# Designing an antibody Fv against an SLH domain-containing protein

The target, an SLH domain-containing protein from Gammaproteobacteria: MGGKCDVPQYYDIDFPRFDETAQQIAHATGCGIIGDTSLIGAIKPHPVKGYLTRREAVFMAIQGTSLKVTKQEPDTVTVE

The starting Fv, numbered sequentially along each chain: VH: QVQLQQPGAELVKPGASVKLSCKASGYTFTSYADHWVKQRPGRGLEWIGRISSLRGRTAYNEKFKSKATLTVDKPSSTAYMALSSLTSADSAVYYCARSPLVFGAQEFYWGQGTTLTVSS VL: QAVVTQESALTTSPGETVTLTCRSSTGAITYGNPANWVQEKPDHLFTGLIGGFGYRVPGVPARFSGSLIGDKAALTITGGQTEDEAIYFCALRYNGVLVFGGGTKLTVL

A model of the two together, with the target as the first chain:
């Protein structure tokens, strides 16, 4: 049942903004991170470090924030 | 490619309200935001606001908060902007523009505009 | 509050490369606030050219590219053509609000 968001890779990301972090997690992977950049892009994310699937990286990025994963599909993760 | 269809013109009287439409056709995004922009000669482009397809959340330019109301009908892929208490200052070309709500891909697809004339 | 500044007019010739710029009054333009570029041709014909992070809208000719140059966003037209004569607007986001520059009138002689 795995999709493109379930491919693991090494991450070492510590950007001050969620939009830059989400872009770095998903760049050229086929894993889409869906969200309203105008509302949530500037939120400071948790650093993302370790050997993680792209999905796990998103969950790590939102730790300690007001953000939640509201929908999950094999190739997309929706954050609100 | 997504194409946004807007009526070419609307003629209304001062004090009335109007509801402008923006219908998407062709390939459409599952999650998107629709923006509305006002253009008058000599005044450049003014962003009115936008509406998200995710939860219908809006953000408005403060100048337009009491003038414009944005809605979206996801099944028909149609966005609407209602303008109230029209005056001659509301005469302008109004554009809709759609962008996908995917981080890293934030392009805009423009409608061709509706010319609104508010005349007594 | 925020002001987006563009050249008012530029002139180029067919085959030449020209660069249009976009400056924010609030500071350097970054990937956290990427510029969008739109072309206006006669009869209010608006065409999106460049989205965030330099993304070229599908169907836009390869001669159009977006980049960051110093503190500014830039639209480069490599090998400009007579049909590129138009007004070019830059747009930036500030706390969820989209602000347009005044537009650059590009003349191709």
């Amino acid at each position: 049942m795995g999709g493109k968001c379930d491919v693991p890779q090494y991450y070492d990301i510590d950007f001050p903004r969620f939009d830059e972090t989400a872009q770095q997690i998903a760049h050229a992977t086929g894993c889409g991170i869906i969200g309203d950049t105008s509302l949530i892009g500037a939120i400071k994310p948790h650093p993302v470090k370790g050997y993680l699937t792209r999905r796990e990286a998103v969950f790590m990025a939102i730790q300690g924030t007001s953000l939640k994963v509201t929908k999950q599909e094999p190739d997309t993760v929706t954050v609100e | 490619q997504v194409q946004l269809q807007q009526p070419g013109a609307e003629l209304v009287k001062p004090g009335a309200s109007v509801k402008l439409s923006c219908k998407a056709s062709g390939y459409t995004f599952t999650s998107y935001a629709d923006h509305w922009v006002k253009q008058r000669p000599g005044r450049g482009l003014e962003w009115i606001g936008r509406i998200s397809s995710l939860r219908g959340r809006t953000a408005y330019n403060e100048k337009f908060k009491s003038k414009a109301t944005l809605t979206v009908d996801k099944p028909s892929s149609t966005a609407y902007m209602a303008l109230s208490s029209l005056t001659s200052a509301d005469s302008a070309v109004y554009y809709c523009a759609r962008s996908p709500l995917v981080f890293g891909a934030q392009e805009f697809y423009w409608g061709q505009g509706t010319t609104l004339t508010v005349s007594s | 509050q925020a002001v987006v500044t563009q050249e008012s007019a530029l002139t180029t010739s067919p085959g030449e490369t020209v660069t249009l710029t976009c400056r924010s009054s609030t500071g350097a333009i970054t990937y956290g606030n990427p510029a969008n570029w739109v072309q206006e041709k006669p009869d209010h014909l608006f065409t999106g050219l460049i989205g965030g992070f330099g993304y070229r809208v599908p169907g836009v000719p390869a001669r159009f590219s977006g980049s960051l140059i110093g503190d500014k966003a830039a639209l480069t037209i490599t090998g400009g053509q007579t049909e590129d004569e138009a007004i070019y607007f830059c747009a930036l986001r500030y706390n969820g609000v989209l602000v347009f520059g005044g537009g650059t009138k590009l003349t191709v002689l």

All structures and binding effects here are computed predictions, not laboratory measurements.

## Design 1

Heavy-chain L54 grazes target D36 and E80. Heavy-chain F103 nestles among target F18, D19, A22, I33, I34, G35, T37 and I40, with a backbone hydrogen bond to I33. With L54Y and F103W, would the complex be more or less stable?

Prediction: Much less stable, so the start remains the running best. No reliable pose emerges. Tryptophan may be too large for this largely nonpolar pocket, though L54Y could contribute.

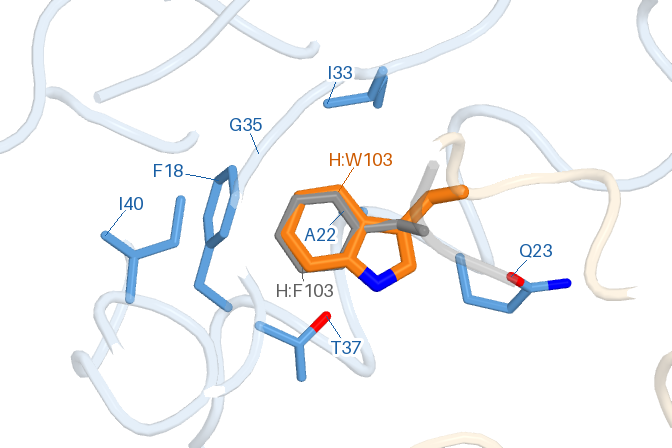
Heavy-chain F103W near target F18, I33 and I40, with the old side chain gray, the new orange and target residues blue. Only one of the repeated predictions is pictured each time, with dashes for its possible hydrogen bonds; the text counts only contacts that most of the models share.

## Design 2

Heavy-chain L101 makes a backbone hydrogen bond to target G35. Does L101K, paired with F103W in the pocket, favour binding or disfavour it?

Prediction: Strongly disfavours it, and both are dropped. The placement is again uncertain. Tryptophan is the shared suspect, but lysine also adds charge beside the backbone pairing.

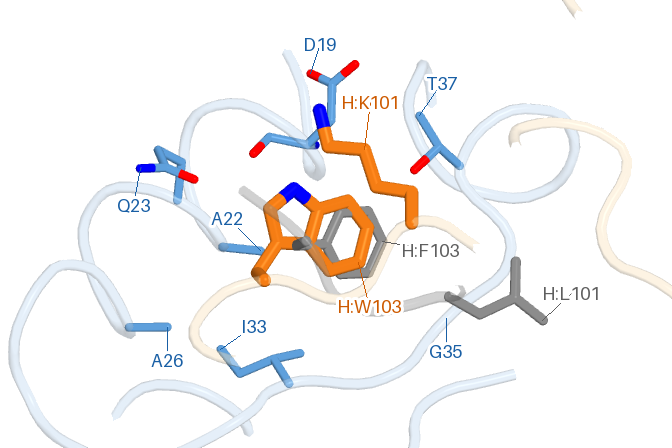
Heavy-chain F103W and L101K near target A22, I33 and G35.

## Design 3

Heavy-chain G104 brushes target Q23, and light-chain G32 skims target R17, D19 and E20. Is the G104L, G32V variant a weaker or stronger partner?

Prediction: Far weaker, it appears, so neither stays. The Fv finds no dependable position. Branched side chains may crowd the target or restrict the loops.

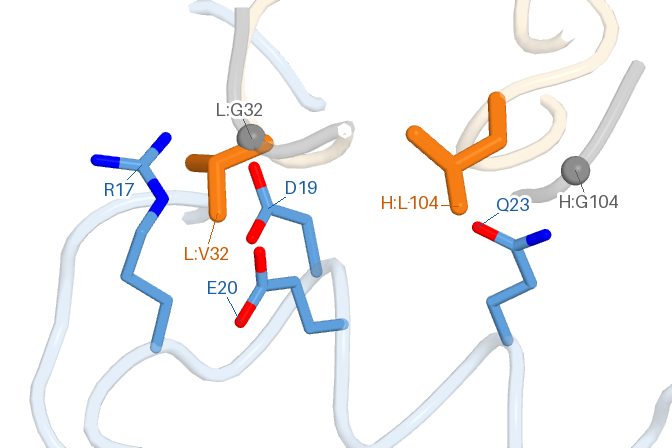
Light-chain G32V and heavy-chain G104L, laid onto the earlier pose, near target R17, D19, E20 and Q23.

## Design 4

Heavy-chain D34 has no lasting target contact, while light-chain G32 lies at the interface's edge. Would D34I and G32P make the complex more or less stable?

Prediction: Much less stable, and the start stands. No trustworthy pose explains why. Either swap might alter a loop's shape.

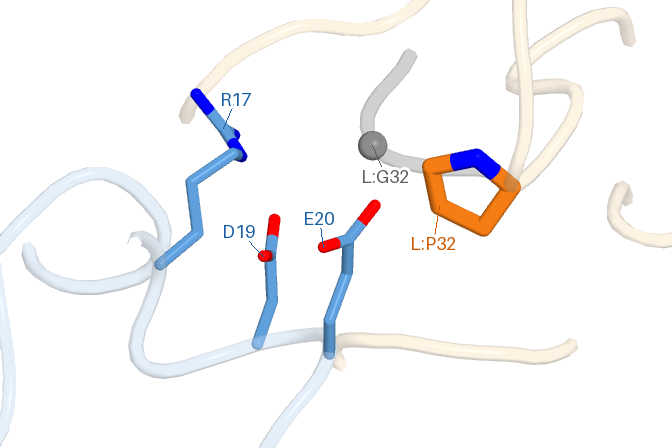
Light-chain G32P, laid onto the earlier pose, near target R17, D19 and E20.

## Design 5

Heavy-chain L101 and F103 bond to the backbone of target G35 and I33, respectively. Do L101R and F103G favour binding or disfavour it?

Prediction: They strongly disfavour it and are discarded. The docking is unresolved. Glycine would leave the pocket empty, a plausible cause, though arginine may also cost something.

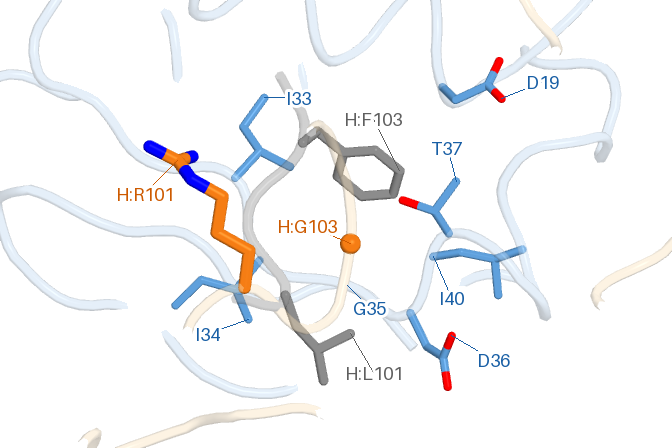
Heavy-chain F103G and L101R, laid onto the earlier pose, near target I33, G35 and I40.

## Design 6

Light-chain F53 rests against Q23 on a target helix, and heavy-chain L101 pairs with target G35. Do light-chain F53Y and heavy-chain L101W make a weaker or stronger partner?

Prediction: Far weaker, it appears, so we keep the start. No convincing complex forms in the model. Tryptophan's bulk or tyrosine's hydroxyl may fit poorly.

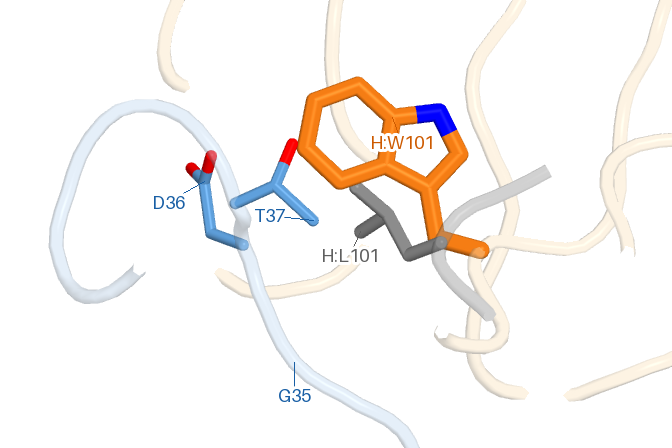
Heavy-chain L101W near target G35, D36 and T37.

## Design 7

Heavy-chain R55 forms a salt bridge with target E80. If R55D went in with heavy-chain L101I, beside target G35, would the complex be more or less stable?

Prediction: Much less stable, and both are set aside. The pose is uncertain. Aspartate could repel E80, and isoleucine's branching near the backbone may disturb the G35 pairing.

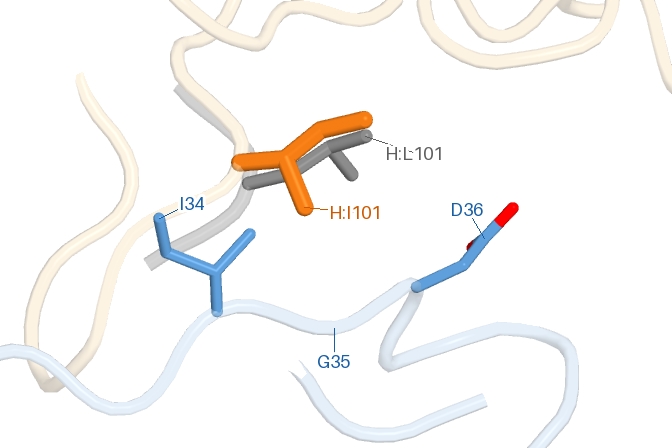
Heavy-chain L101I, laid onto the earlier pose, near target I34, G35 and D36.

## Design 8

In CDR-H2, heavy-chain S52 only just reaches target D36, and heavy-chain R57 leans on target L39. Do S52N and R57Y favour binding or disfavour it?

Prediction: They strongly favour it, giving a new running best. N52 hydrogen-bonds to D36, and Y57 lies against L39. The longer amide probably reaches the carboxylate better, while an aromatic ring suits leucine. The pair shares the credit.

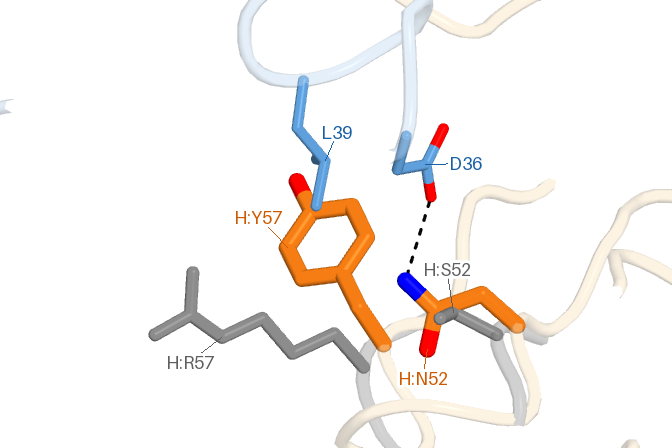
Heavy-chain S52N and R57Y with target D36 and L39.

## Design 9

Heavy-chain R50 and R55 began with salt bridges to target D36 and E80, respectively. Is the R50N, R55L variant a weaker or stronger partner?

Prediction: Far weaker, it appears, so design 8 stays. The Fv cannot be placed reliably, plausibly because two acidic target residues lose their positive partners.

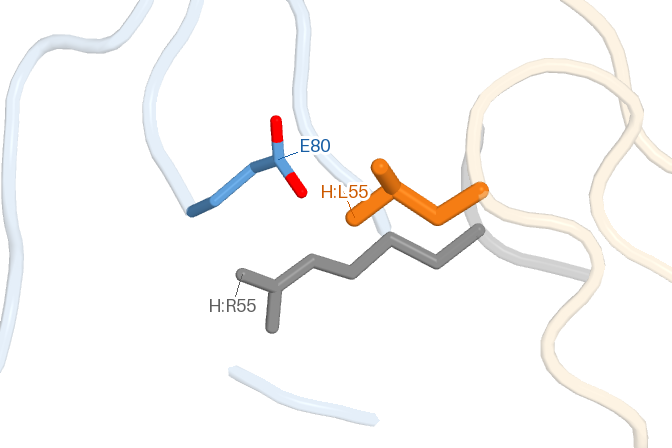
Heavy-chain R55L, laid onto the earlier pose, near target E80.

## Design 10

Heavy-chain A105 makes no consistent target contact, and the backbone of light-chain G32 now hydrogen-bonds to target E20. Would A105R and G32P make the complex more or less stable?

Prediction: More stable, and this becomes the running best. R105 gains no steady contact and P32 merely grazes E20, so contacts do not explain the gain. Proline might stiffen the loop usefully. Design 4 also had it, so the accompanying residues seem to matter.

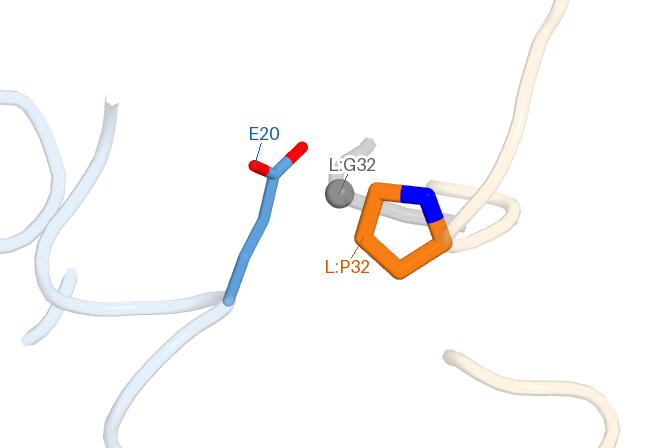
Light-chain G32P near target E20, with the old binder laid onto the new pose.

## Design 11

Heavy-chain Y57 covers target L39, while heavy-chain L101 bonds to target G35 and presses on D36. Do Y57N and L101A favour binding or disfavour it?

Prediction: They strongly disfavour it, leaving design 10 ahead. N57 hydrogen-bonds to D36, but heavy-chain N52 stops doing so. A101 loses the G35 bond, and heavy-chain V102 meets target G32. The new contacts probably cannot repay the lost packing and bonds.

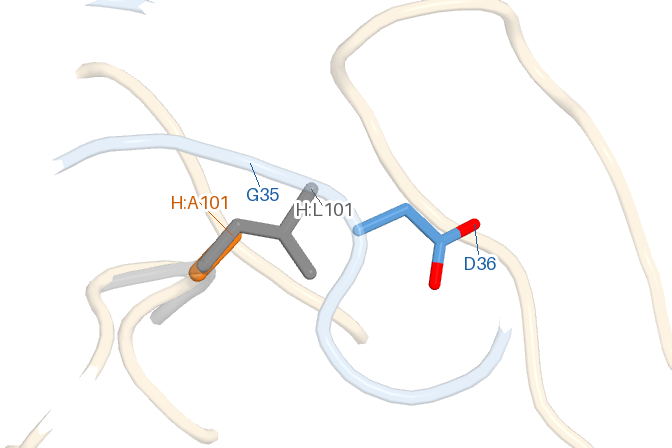
Heavy-chain L101A near target G35 and D36.

## Design 12

Neither heavy-chain Q106 nor light-chain N33 touches the target consistently. Is the Q106E, N33A variant a weaker or stronger partner?

Prediction: Stronger, it appears, and it takes over as the running best. E106 sits against target T37 and hydrogen-bonds to it, A33 brushes target D19, and light-chain F53 gains contact with target E20. A carboxylate is a good acceptor for threonine, though either swap could drive the gain.

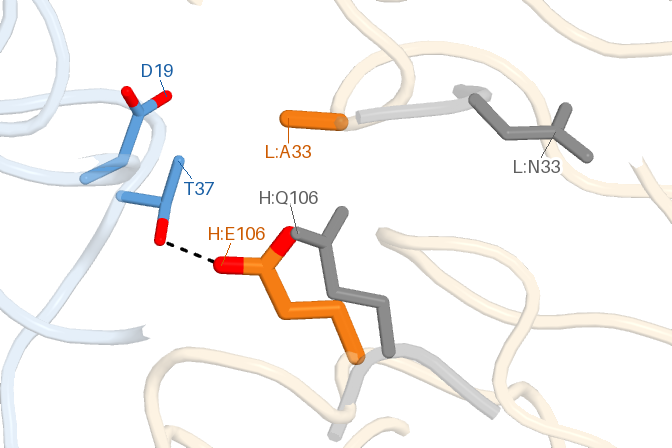
Heavy-chain Q106E and light-chain N33A with target T37 and D19.

## Design 13

Heavy-chain Y57 contacts target L39, and heavy-chain L101 contacts target G35 and D36. With Y57I and L101F, would the complex be more or less stable?

Prediction: Much less stable, so design 12 holds. I57 still meets L39, and F101 keeps the backbone bond while lying against G35 and D36. The contacts leave this loss unexplained.

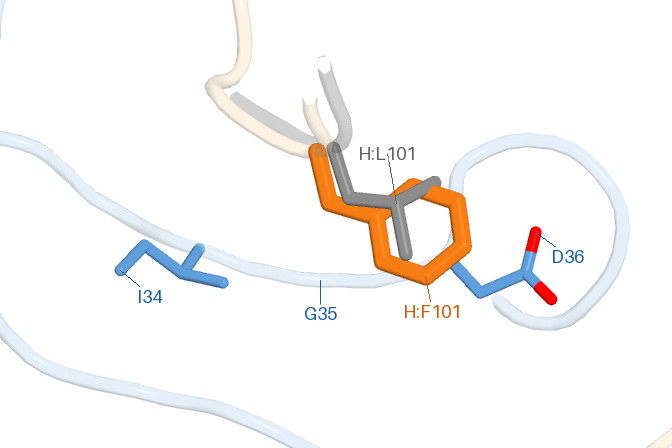
Heavy-chain L101F near target I34, G35 and D36.

## Design 14

Heavy-chain L54 skims target E80, and light-chain F53 lies across target E20 and Q23. Do L54F and F53Y favour binding or disfavour it?

Prediction: They disfavour it and are not kept. F54 reaches target I34, G35 and D36, but Y53 retains only Q23, and light-chain Y31 also loses its packing against E20. The loss along this helix may outweigh the added contact.

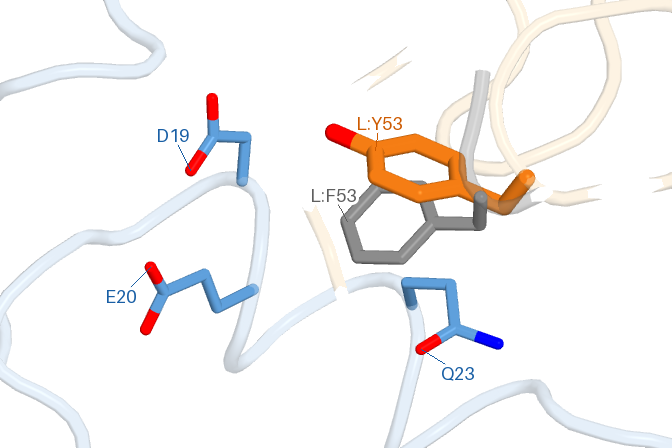
Light-chain F53Y near target D19, E20 and Q23.

## Design 15

Heavy-chain F103 fills the pocket, and light-chain R93 lightly touches target T37 and S38. Is the F103N, R93S variant a weaker or stronger partner?

Prediction: Far weaker, it appears, so design 12 remains. N103 keeps its backbone bond to target I33, adds another hydrogen bond there and touches A26, but gives up the pocket packing. S93 loses contact, while heavy-chain R50 hydrogen-bonds to S38. Polar bonds seem a poor substitute for a buried ring.

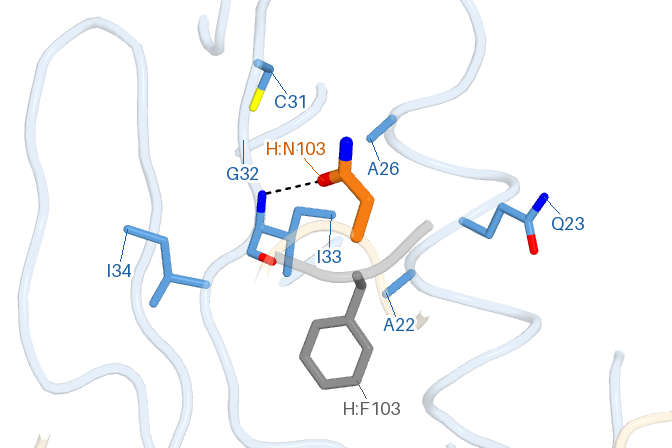
Heavy-chain F103N near target A22, A26 and I33.

## Design 16

Heavy-chain L101 lies by target G35 and D36, and heavy-chain V102 grazes target I33, I34 and G35. Would L101M and V102N make the complex more or less stable?

Prediction: Much less stable, and both are dropped. M101 preserves the backbone bond, N102 presses on I34, and heavy-chain L54 settles against target E80. Contacts offer no clear cause, though a polar amide may suit I34 poorly.

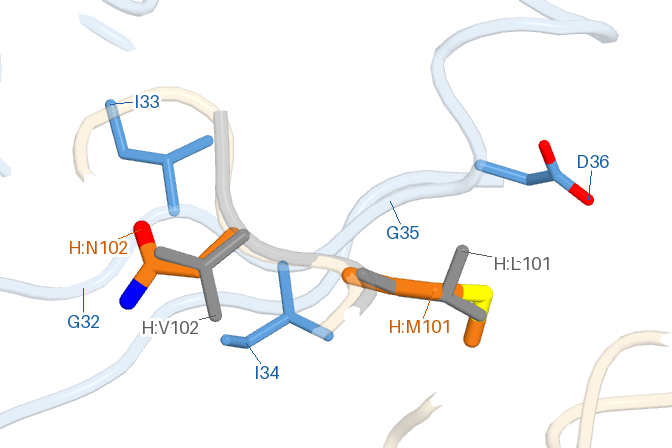
Heavy-chain L101M and V102N near target I34, G35 and D36.

## Design 17

Heavy-chain N52 hydrogen-bonds to target D36, and heavy-chain L54 sits at the fringe of target E80. Do N52M and L54K favour binding or disfavour it?

Prediction: They strongly disfavour it, so neither is kept. No credible pose emerges. Methionine cannot donate that hydrogen bond, and any attraction between lysine and E80 apparently fails to compensate.

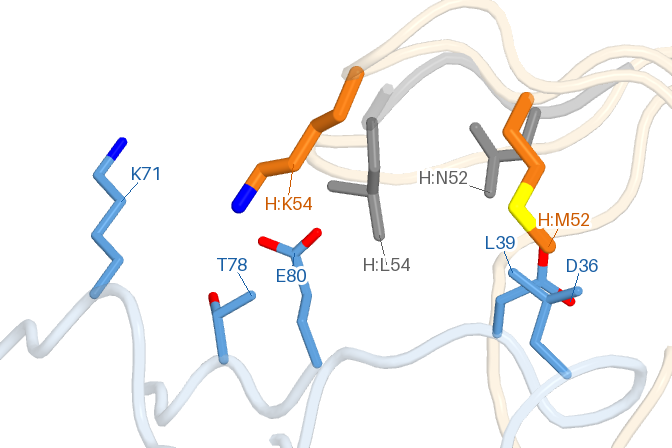
Heavy-chain N52M and L54K, laid onto the earlier pose, near target D36 and E80.

## What the target wants

Design 12 is the overall best, predicted to bind far better than the start. It carries heavy-chain S52N, R57Y, A105R and Q106E, plus light-chain G32P and N33A.

Its sequence: VH: QVQLQQPGAELVKPGASVKLSCKASGYTFTSYADHWVKQRPGRGLEWIGRINSLRGYTAYNEKFKSKATLTVDKPSSTAYMALSSLTSADSAVYYCARSPLVFGREEFYWGQGTTLTVSS VL: QAVVTQESALTTSPGETVTLTCRSSTGAITYPAPANWVQEKPDHLFTGLIGGFGYRVPGVPARFSGSLIGDKAALTITGGQTEDEAIYFCALRYNGVLVFGGGTKLTVL

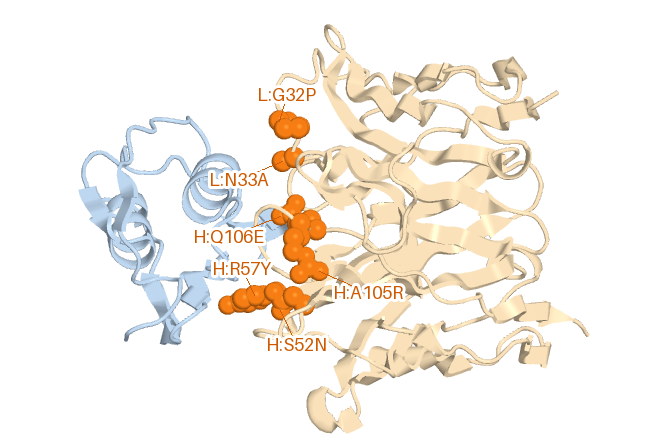
The final complex, with the target pale blue, the binder pale orange and the changed side chains as orange spheres.

The predictions favour a heavy-chain core of F103 in the largely nonpolar pocket and L101 beside it, bonded to the backbone of target I33 and G35. Around that core, they favour positive or hydrogen-donating partners for the target's acids: heavy-chain R50 and N52 for D36, and R55 for E80. Heavy-chain Y57 supplies a ring for target L39, and E106 an acceptor for T37. Light-chain aromatics complete the interface, with Y31 on target R17 and E20, and F53 on E20 and Q23.

The predictions argue against resizing heavy-chain F103, removing the salt bridges or replacing heavy-chain L101, even conservatively. Extra contacts alone do not ensure better predicted binding. Every swap came with a partner, so each single-position preference remains an inference.